# Nanobody variants against a Tram-like protein from unclassified Campylobacter

Target sequence: MNTLNKGINMLNFTNMNYIDLKAFTKKKTIFCALNSNAFCMSYEGKNRFLQKDGLALLSLQEELYKTFNLKQKLRYFFIKNALCSKAKTILEEKGFICSYVI

Starting nanobody, numbered sequentially along the chain: QVQLVESGGGSVQAGGSLRLSCAASGNIRSLFAMGWFRQGPGKEREGVASILTGDGSTYYTDSVKGRFTISQDNAKNTIYLQMNSLKPEDTAMYFCAGMRPPSGSLRSGLPYFYWGRGTQVTVSS

A model of the two together, with the target as the first chain:
């Protein structure tokens, strides 16, 4: 199950905007976009996404929510490359929907 | 480039029915989903219903569940919205939309939406 369109309700994805992450992380492999309905993050790196990367992503997400007073309850994590099962588990436990990006 | 043209709007009394159509043309194979949005007087545009063009999965906003049905033809170039048990609060300009997901990732871009011009639906009490 690897397509972006699986489980995607287009009603939640209108008028998405990027968040500039320069003030929050030096990593160039993380992207973030959101609208009033959904908060989306992606990992664009080549390396396997490990549990430590998941913990760092959750910390970043919490910082962004606090800084911008975000309220979105729908959270998505998109990834092209290997996502380790421990990383997937901790993200899903915090409410992320993890999906392979095509 | 994709073009979307709505039809089927009009005036109807509460409890009545209308069927909207949206014909797509152009590079329609780039669309992963099509759907309906509406904008009522003094309100922001809101989603109504959507359908994934590939597998036909449907989604509805809560206020229309059980009353509205989205569907697509076999060629997947036209979608419909069957609106039953219409209420005055359904009065709105109805817009067809098609979504092209970003190619590959958020790095490559955001979901892109094509919009029709809209068709007016007016429900009188």
């Amino acid at each position: 199950m690897n397509t972006l369109n699986k489980g995607i309700n287009m009603l939640n994805f209108t008028n998405m905007n990027y968040i500039d992450l320069k003030a929050f992380t030096k990593k160039k492999t993380i992207f973030c976009a959101l609208n009033s309905n959904a908060f989306c993050m992606s990992y664009e790196g080549k390396n396997r996404f490990l549990q430590k990367d998941g913990l760092a992503l959750l910390s970043l997400q919490e910082e962004l929510y606090k800084t911008f007073n975000l309220k979105q309850k729908l959270r998505y994590f998109f990834i092209k490359n290997a996502l380790c099962s421990k990383a997937k588990t901790i993200l899903e436990e915090k409410g992320f929907i993890c999906s392979y990006v095509i | 480039q994709v073009q979307l043209v709505e039809s089927g709007g009009g005036s109807v009394q509460a409890g009545g029915s209308l069927r909207l159509s949206c014909a797509a043309s152009g590079n329609i194979r780039s669309l992963f989903a099509m759907g309906w949005f509406r904008q009522g007087p003094g309100k922001e545009r809101e989603g109504v219903a959507s359908i994934l063009t590939g597998d036909g999965s449907t989604y509805y906003t809560d206020s229309v569940k059980g009353r509205f049905t989205i569907s697509q033809d076999n060629a997947k170039n036209t979608i419909y919205l069957q609106m039953n048990s219409l209420k005055p609060e359904d009065t709105a300009m109805y817009f067809c939309a098609g979504m092209r997901p970003p190619s590959g990732s958020l790095r490559s871009g955001l979901p892109y939406f094509y919009w029709g011009r809209g068709t007016q639906v007016t429900v009188s009490s």

All structures and binding outcomes here are computed by a model, not measured.

## The CDR loops

What does S50A+Y59M+P102Y+R107P, in CDR2 and CDR3, do to the starting nanobody?

Result: It is much less likely to bind, by the model, and has no reliable pose. The mutations remove S50's hydrogen bond to target N9, Y59's ring against target I8 and N9, and R107's packing on target F31 and E44. Any of these could matter.

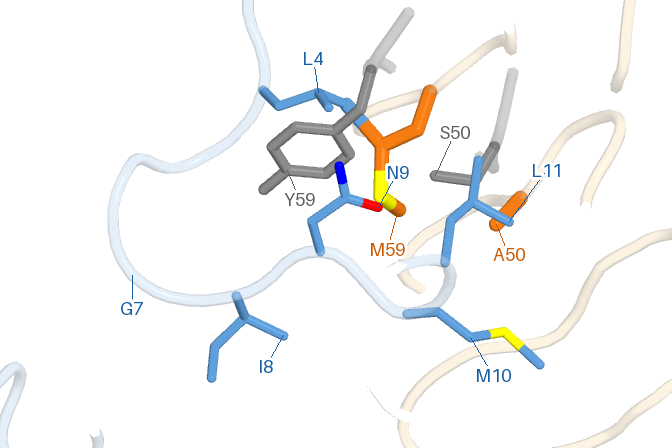
Y59M and S50A near target I8, N9, M10 and L11, with old side chains gray, new ones orange and target residues blue. These views use one predicted model apiece and draw its polar contacts as dashes; some don't hold up in repeat predictions, and the text doesn't count them.

How does F32S+A33F+P102A+R107N, in CDR1 and CDR3, fare?

Result: It is expected to hurt badly, and the model cannot place it with confidence. Binder F32 loses the ring that rests on target N5, while a bulky ring at 33 may crowd target M10. No single mutation can be blamed.

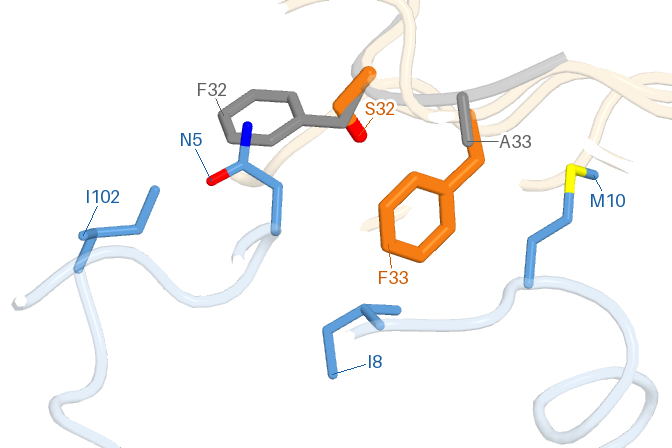
A33F and F32S overlaid on the earlier pose, near target N5, I8 and M10.

What about S108R alone, in CDR3?

Result: It is expected to hurt. Binder S108 has no steady contact, and arginine only grazes target Y18 and E44. The pose shifts, and despite some new packing, hydrogen bonds from binder S105 to E44 and from the L106 backbone to Y18 disappear. The long side chain may displace the loop.

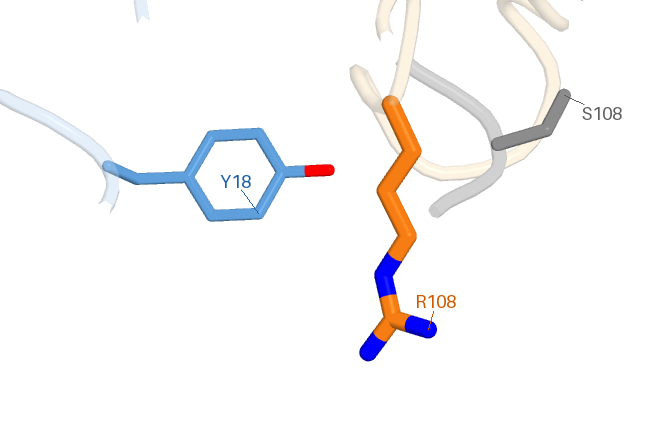
S108R beside target Y18.

What follows from P101L, also in CDR3?

Result: The variant is more likely to bind, by the model, and becomes the current lead. Proline makes no steady contact and leucine merely brushes target I8, which explains little. Removing proline's backbone constraint may let the loop settle better.

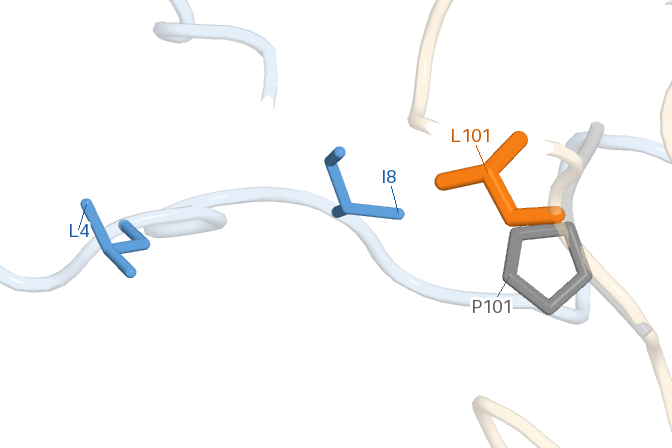
P101L near target L4 and I8.

How does the current lead respond to L31F in CDR1?

Result: Predicted binding is about the same, and the mutation is not kept. Neither side chain steadily touches the target, so the ring has no evident partner.

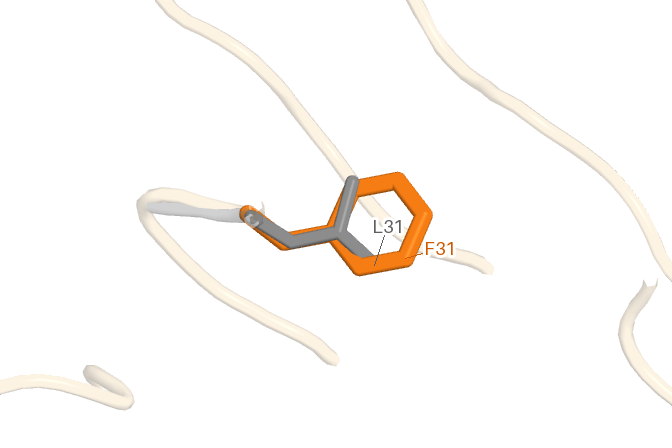
L31F, with no target residue close enough to draw.

## CDR3 and position 50

What happens with S50H+L106D?

Result: The model finds binding far less likely and offers no dependable pose. Binder L106 packs against target F31, C32, C40, M41, S42 and F78, a largely nonpolar patch where a charge would be costly to bury. Histidine may also be too large for S50's place beside target N9, M10 and L11.

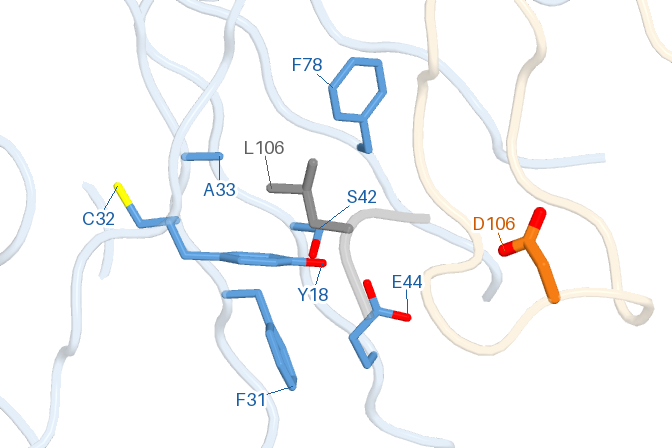
L106D overlaid on the earlier pose, near target F31, C32, S42 and F78.

And with S50F+G104I+S105D+L106H?

Result: This set is expected to hurt greatly, leaving the pose uncertain. Positions 50 and 104 gain bulk, and a polar ring replaces leucine at 106. Binder S105, which hydrogen-bonds to target E44, becomes an acid that could repel it. These possible causes cannot be separated.

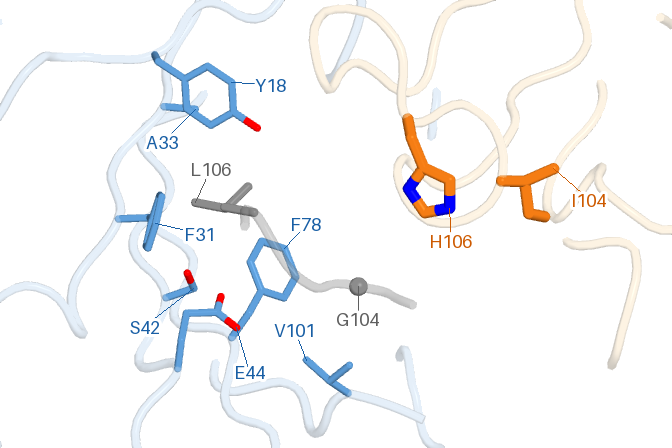
L106H and G104I overlaid on the earlier pose, near target F31, E44, F78 and V101.

What is the effect of M99A, at the base of CDR3?

Result: Binding becomes much less likely, by the model, with no trustworthy pose. Binder M99 packs on target M10, as do binder A33 and F113. Alanine probably leaves a hole in this hydrophobic cluster.

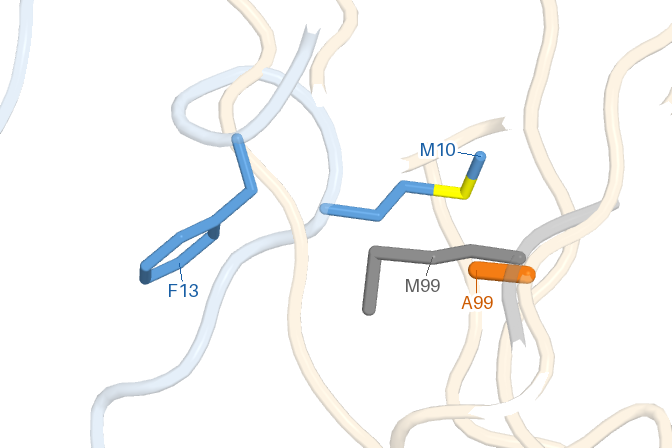
M99A overlaid on the earlier pose, near target M10 and F13.

How does S50Y+P111A compare with the current lead?

Result: It is expected to hurt severely, and no clear pose emerges. Tyrosine may crowd target N9, M10 and L11, while alanine gives up the proline ring that lies on target F13 and M16. Position 50 never changes alone, so its share is unknown.

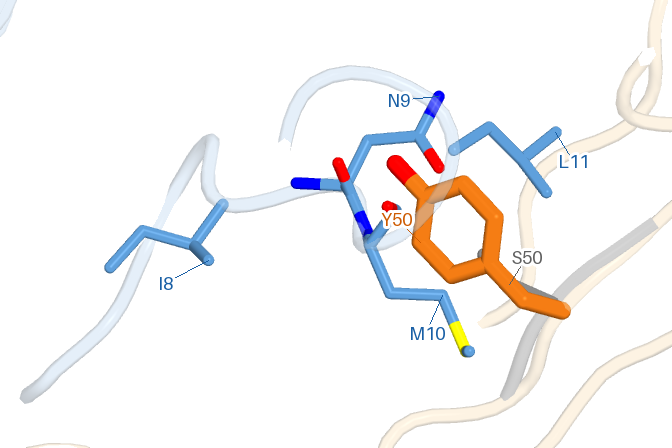
S50Y overlaid on the earlier pose, near target N9, M10 and L11.

What does G109L do in CDR3?

Result: The variant is far less likely to bind, by the model, which cannot settle on a pose. Binder G109 only skims target Y18. Leucine may lack room, or the loop may need a backbone shape that glycine adopts easily.

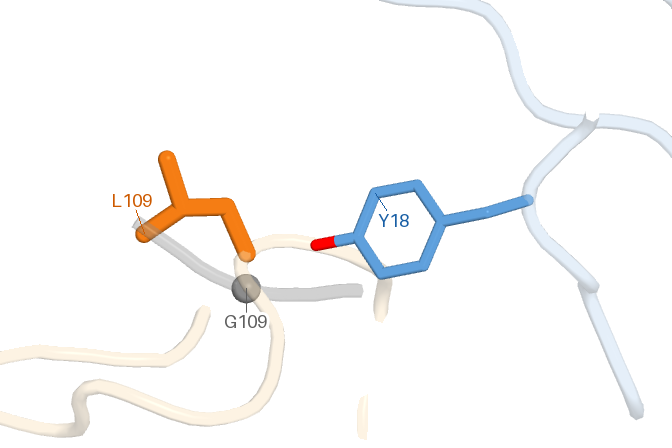
G109L overlaid on the earlier pose, beside target Y18.

## CDR1 and the neighbouring loops

What comes of L31F+F32Y?

Result: The pair is expected to help, and this variant becomes the current lead. Binder F32 packs on target N5 and I8; tyrosine keeps the I8 packing and adds a hydrogen bond to its backbone. Binder F31 still has no steady contact, and L31F alone is neutral, so F32Y probably drives the gain.

The pose also shifts. Binder G104 forms a backbone hydrogen bond with target K80, while binder L106 leaves target Y18 and F31.

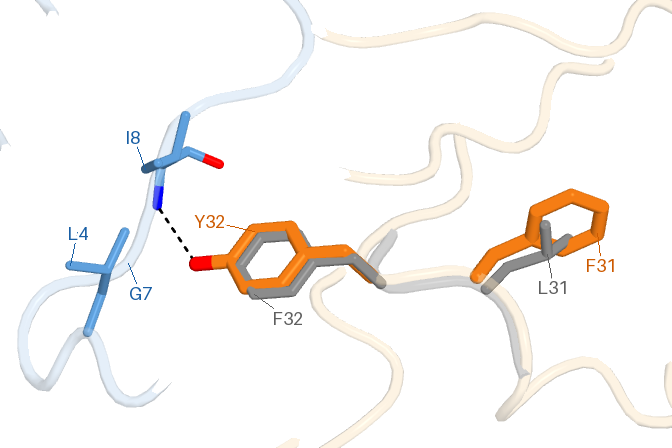
F32Y and L31F near target L4, G7 and I8.

How does R29S+L106G, in CDR1 and CDR3, fare?

Result: It is less likely to bind, by the model. Binder position 29 has no steady contact either way. Position 106 loses its backbone hydrogen bond to target K80, perhaps because glycine loosens the loop. New bonds to the backbone of target N5 and G7 apparently do not compensate.

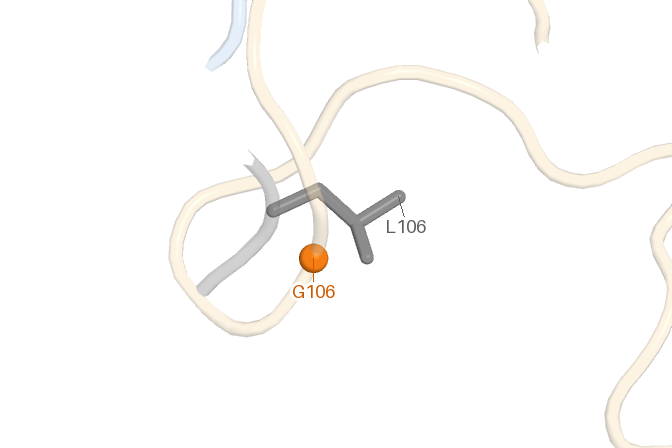
L106G, with no target residue close enough to draw.

What about R29S+Y112Q, in the same two loops?

Result: It is expected to hurt greatly. Neither position steadily touches the target before or after, so direct contacts do not explain this. The pose shifts, and hydrogen bonds from binder Y32 to target I8 and from binder S50 to target N9 give way to others. Binder Y112 may support the shape of CDR3.

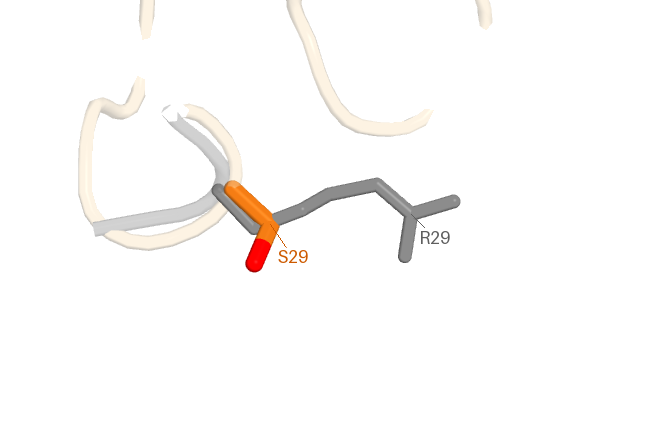
R29S, with no target residue close enough to draw.

What happens with R29S+Y32R+L52D+L106G, across all three CDRs?

Result: The model makes binding more likely, and all four mutations pass into the current lead. Binder R32 gives up tyrosine's hydrogen bond to target I8 but still packs there, and reaches further to pack on target I102 and hydrogen-bond to S99. Binder L52 hardly touches target G7 and I8, whereas D52 packs on G7 and bonds to the I8 backbone, a natural partner for a carboxylate.

Binder S29 just brushes target I102, and G106 has no steady contact. Since R29S+L106G alone is expected to hurt, the gain probably depends on Y32R, L52D or both.

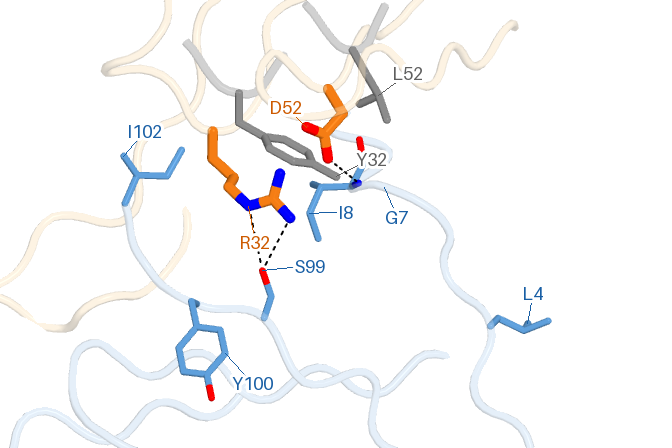
Y32R and L52D near target G7, I8, S99 and I102.

## CDR2 and the CDR3 tip

What does D55G change in CDR2?

Result: The likelihood of binding is essentially unchanged, by the model, and the current lead stands. Binder D55 only grazes target N5, K6 and G7, and glycine makes no steady contact, so little seems to be lost.

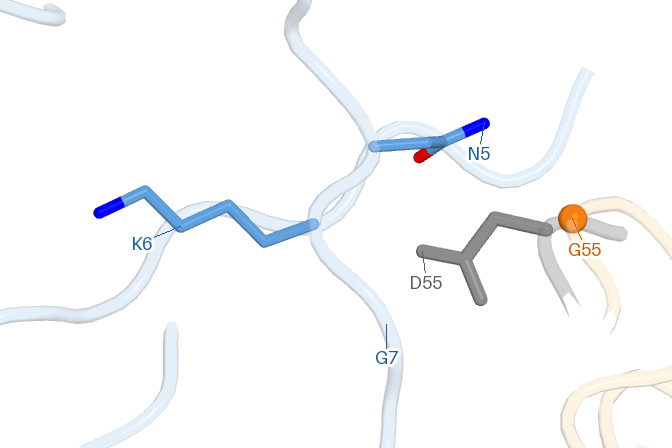
D55G near target N5, K6 and G7.

How does S29R+Y59T+S108V+G109N compare?

Result: It is expected to hurt. Threonine at binder 59 keeps only target N9, losing tyrosine's packing on G7 and I8 and its bond to the G7 backbone. In the current lead, binder S108 hydrogen-bonds to target Y18; valine keeps the packing but lacks the hydroxyl. Binder N109 gains bonds to target Y43 and E44, while binder S103 and G104 lose theirs to E44. Binder R29 has no steady contact. The losses plausibly outweigh the gains, though no mutation is isolated.

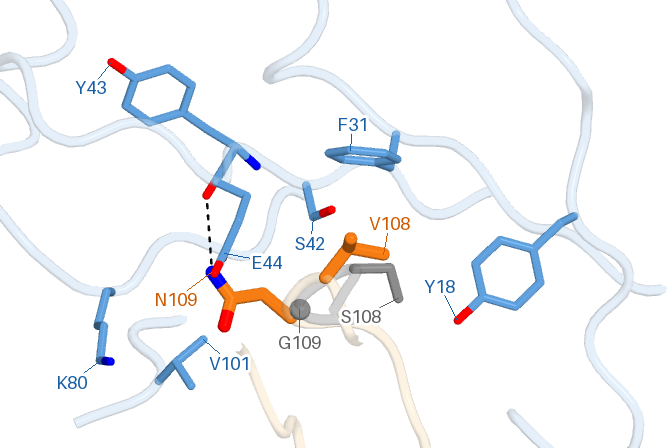
S108V and G109N near target Y18, F31, S42, Y43 and E44.

What is the effect of D52M+S108G?

Result: Binding is less likely, by the model. Methionine at binder 52 packs on target I8 but loses aspartate's bond to its backbone. Glycine at 108 keeps a backbone bond to target S42 but gives up the Y18 hydrogen bond and the packing on Y18 and F31. Both mutations remove a polar partner, and either could be responsible.

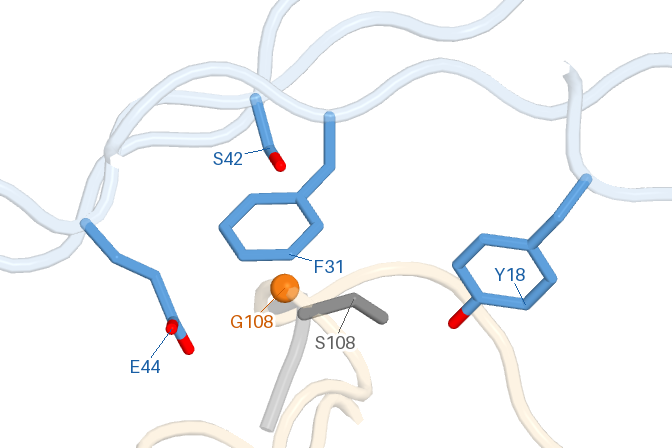
S108G near target Y18, F31, S42 and E44.

## The whole interface

The best design carries R29S+L31F+F32R+L52D+P101L+L106G relative to the start. By the model, it is far more likely to bind than the starting nanobody, and its interface is confidently predicted.

Final sequence: QVQLVESGGGSVQAGGSLRLSCAASGNISSFRAMGWFRQGPGKEREGVASIDTGDGSTYYTDSVKGRFTISQDNAKNTIYLQMNSLKPEDTAMYFCAGMRLPSGSGRSGLPYFYWGRGTQVTVSS

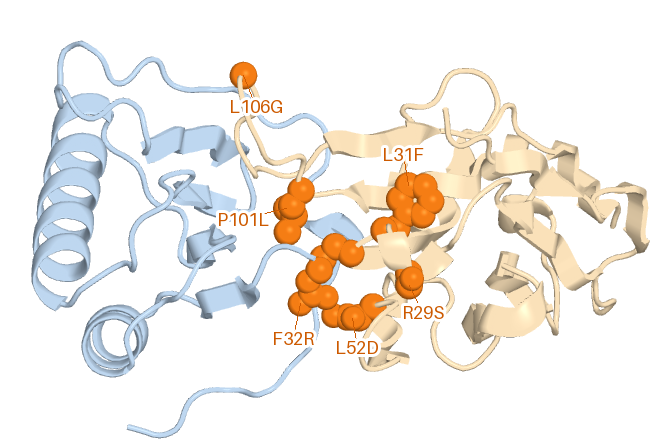
The final complex, with the target pale blue, the binder pale orange and side chains that differ from the start as orange spheres.

The predictions favor hydrophobic packing around target M10, L11, F13 and T14, supplied by binder A33, F37, M99, P111 and F113. Position 99 appears to need a long nonpolar side chain. Along target G7 to M10, they favor hydrogen bonds to the backbone, from a small S50, an acidic D52 and an aromatic Y59. A long polar side chain at binder 32 bridges target I8 to S99 and I102.

The patch around target F31, C32, C40 and M41 takes a leucine, binder L106 at first and L110 in the final design. Nearby, binder L101 packs on target F78 and V101, S108 offers a hydroxyl to target Y18, and S103 and G104 hydrogen-bond to target E44.

The single mutations argue against alanine at binder 99, arginine at 108 and leucine at 109, at least in the earlier poses. Combined mutations suggest, less firmly, avoiding rings at 50, a charge against the nonpolar patch, and the loss of Y59, Y112 or the polar groups at 52 and 108.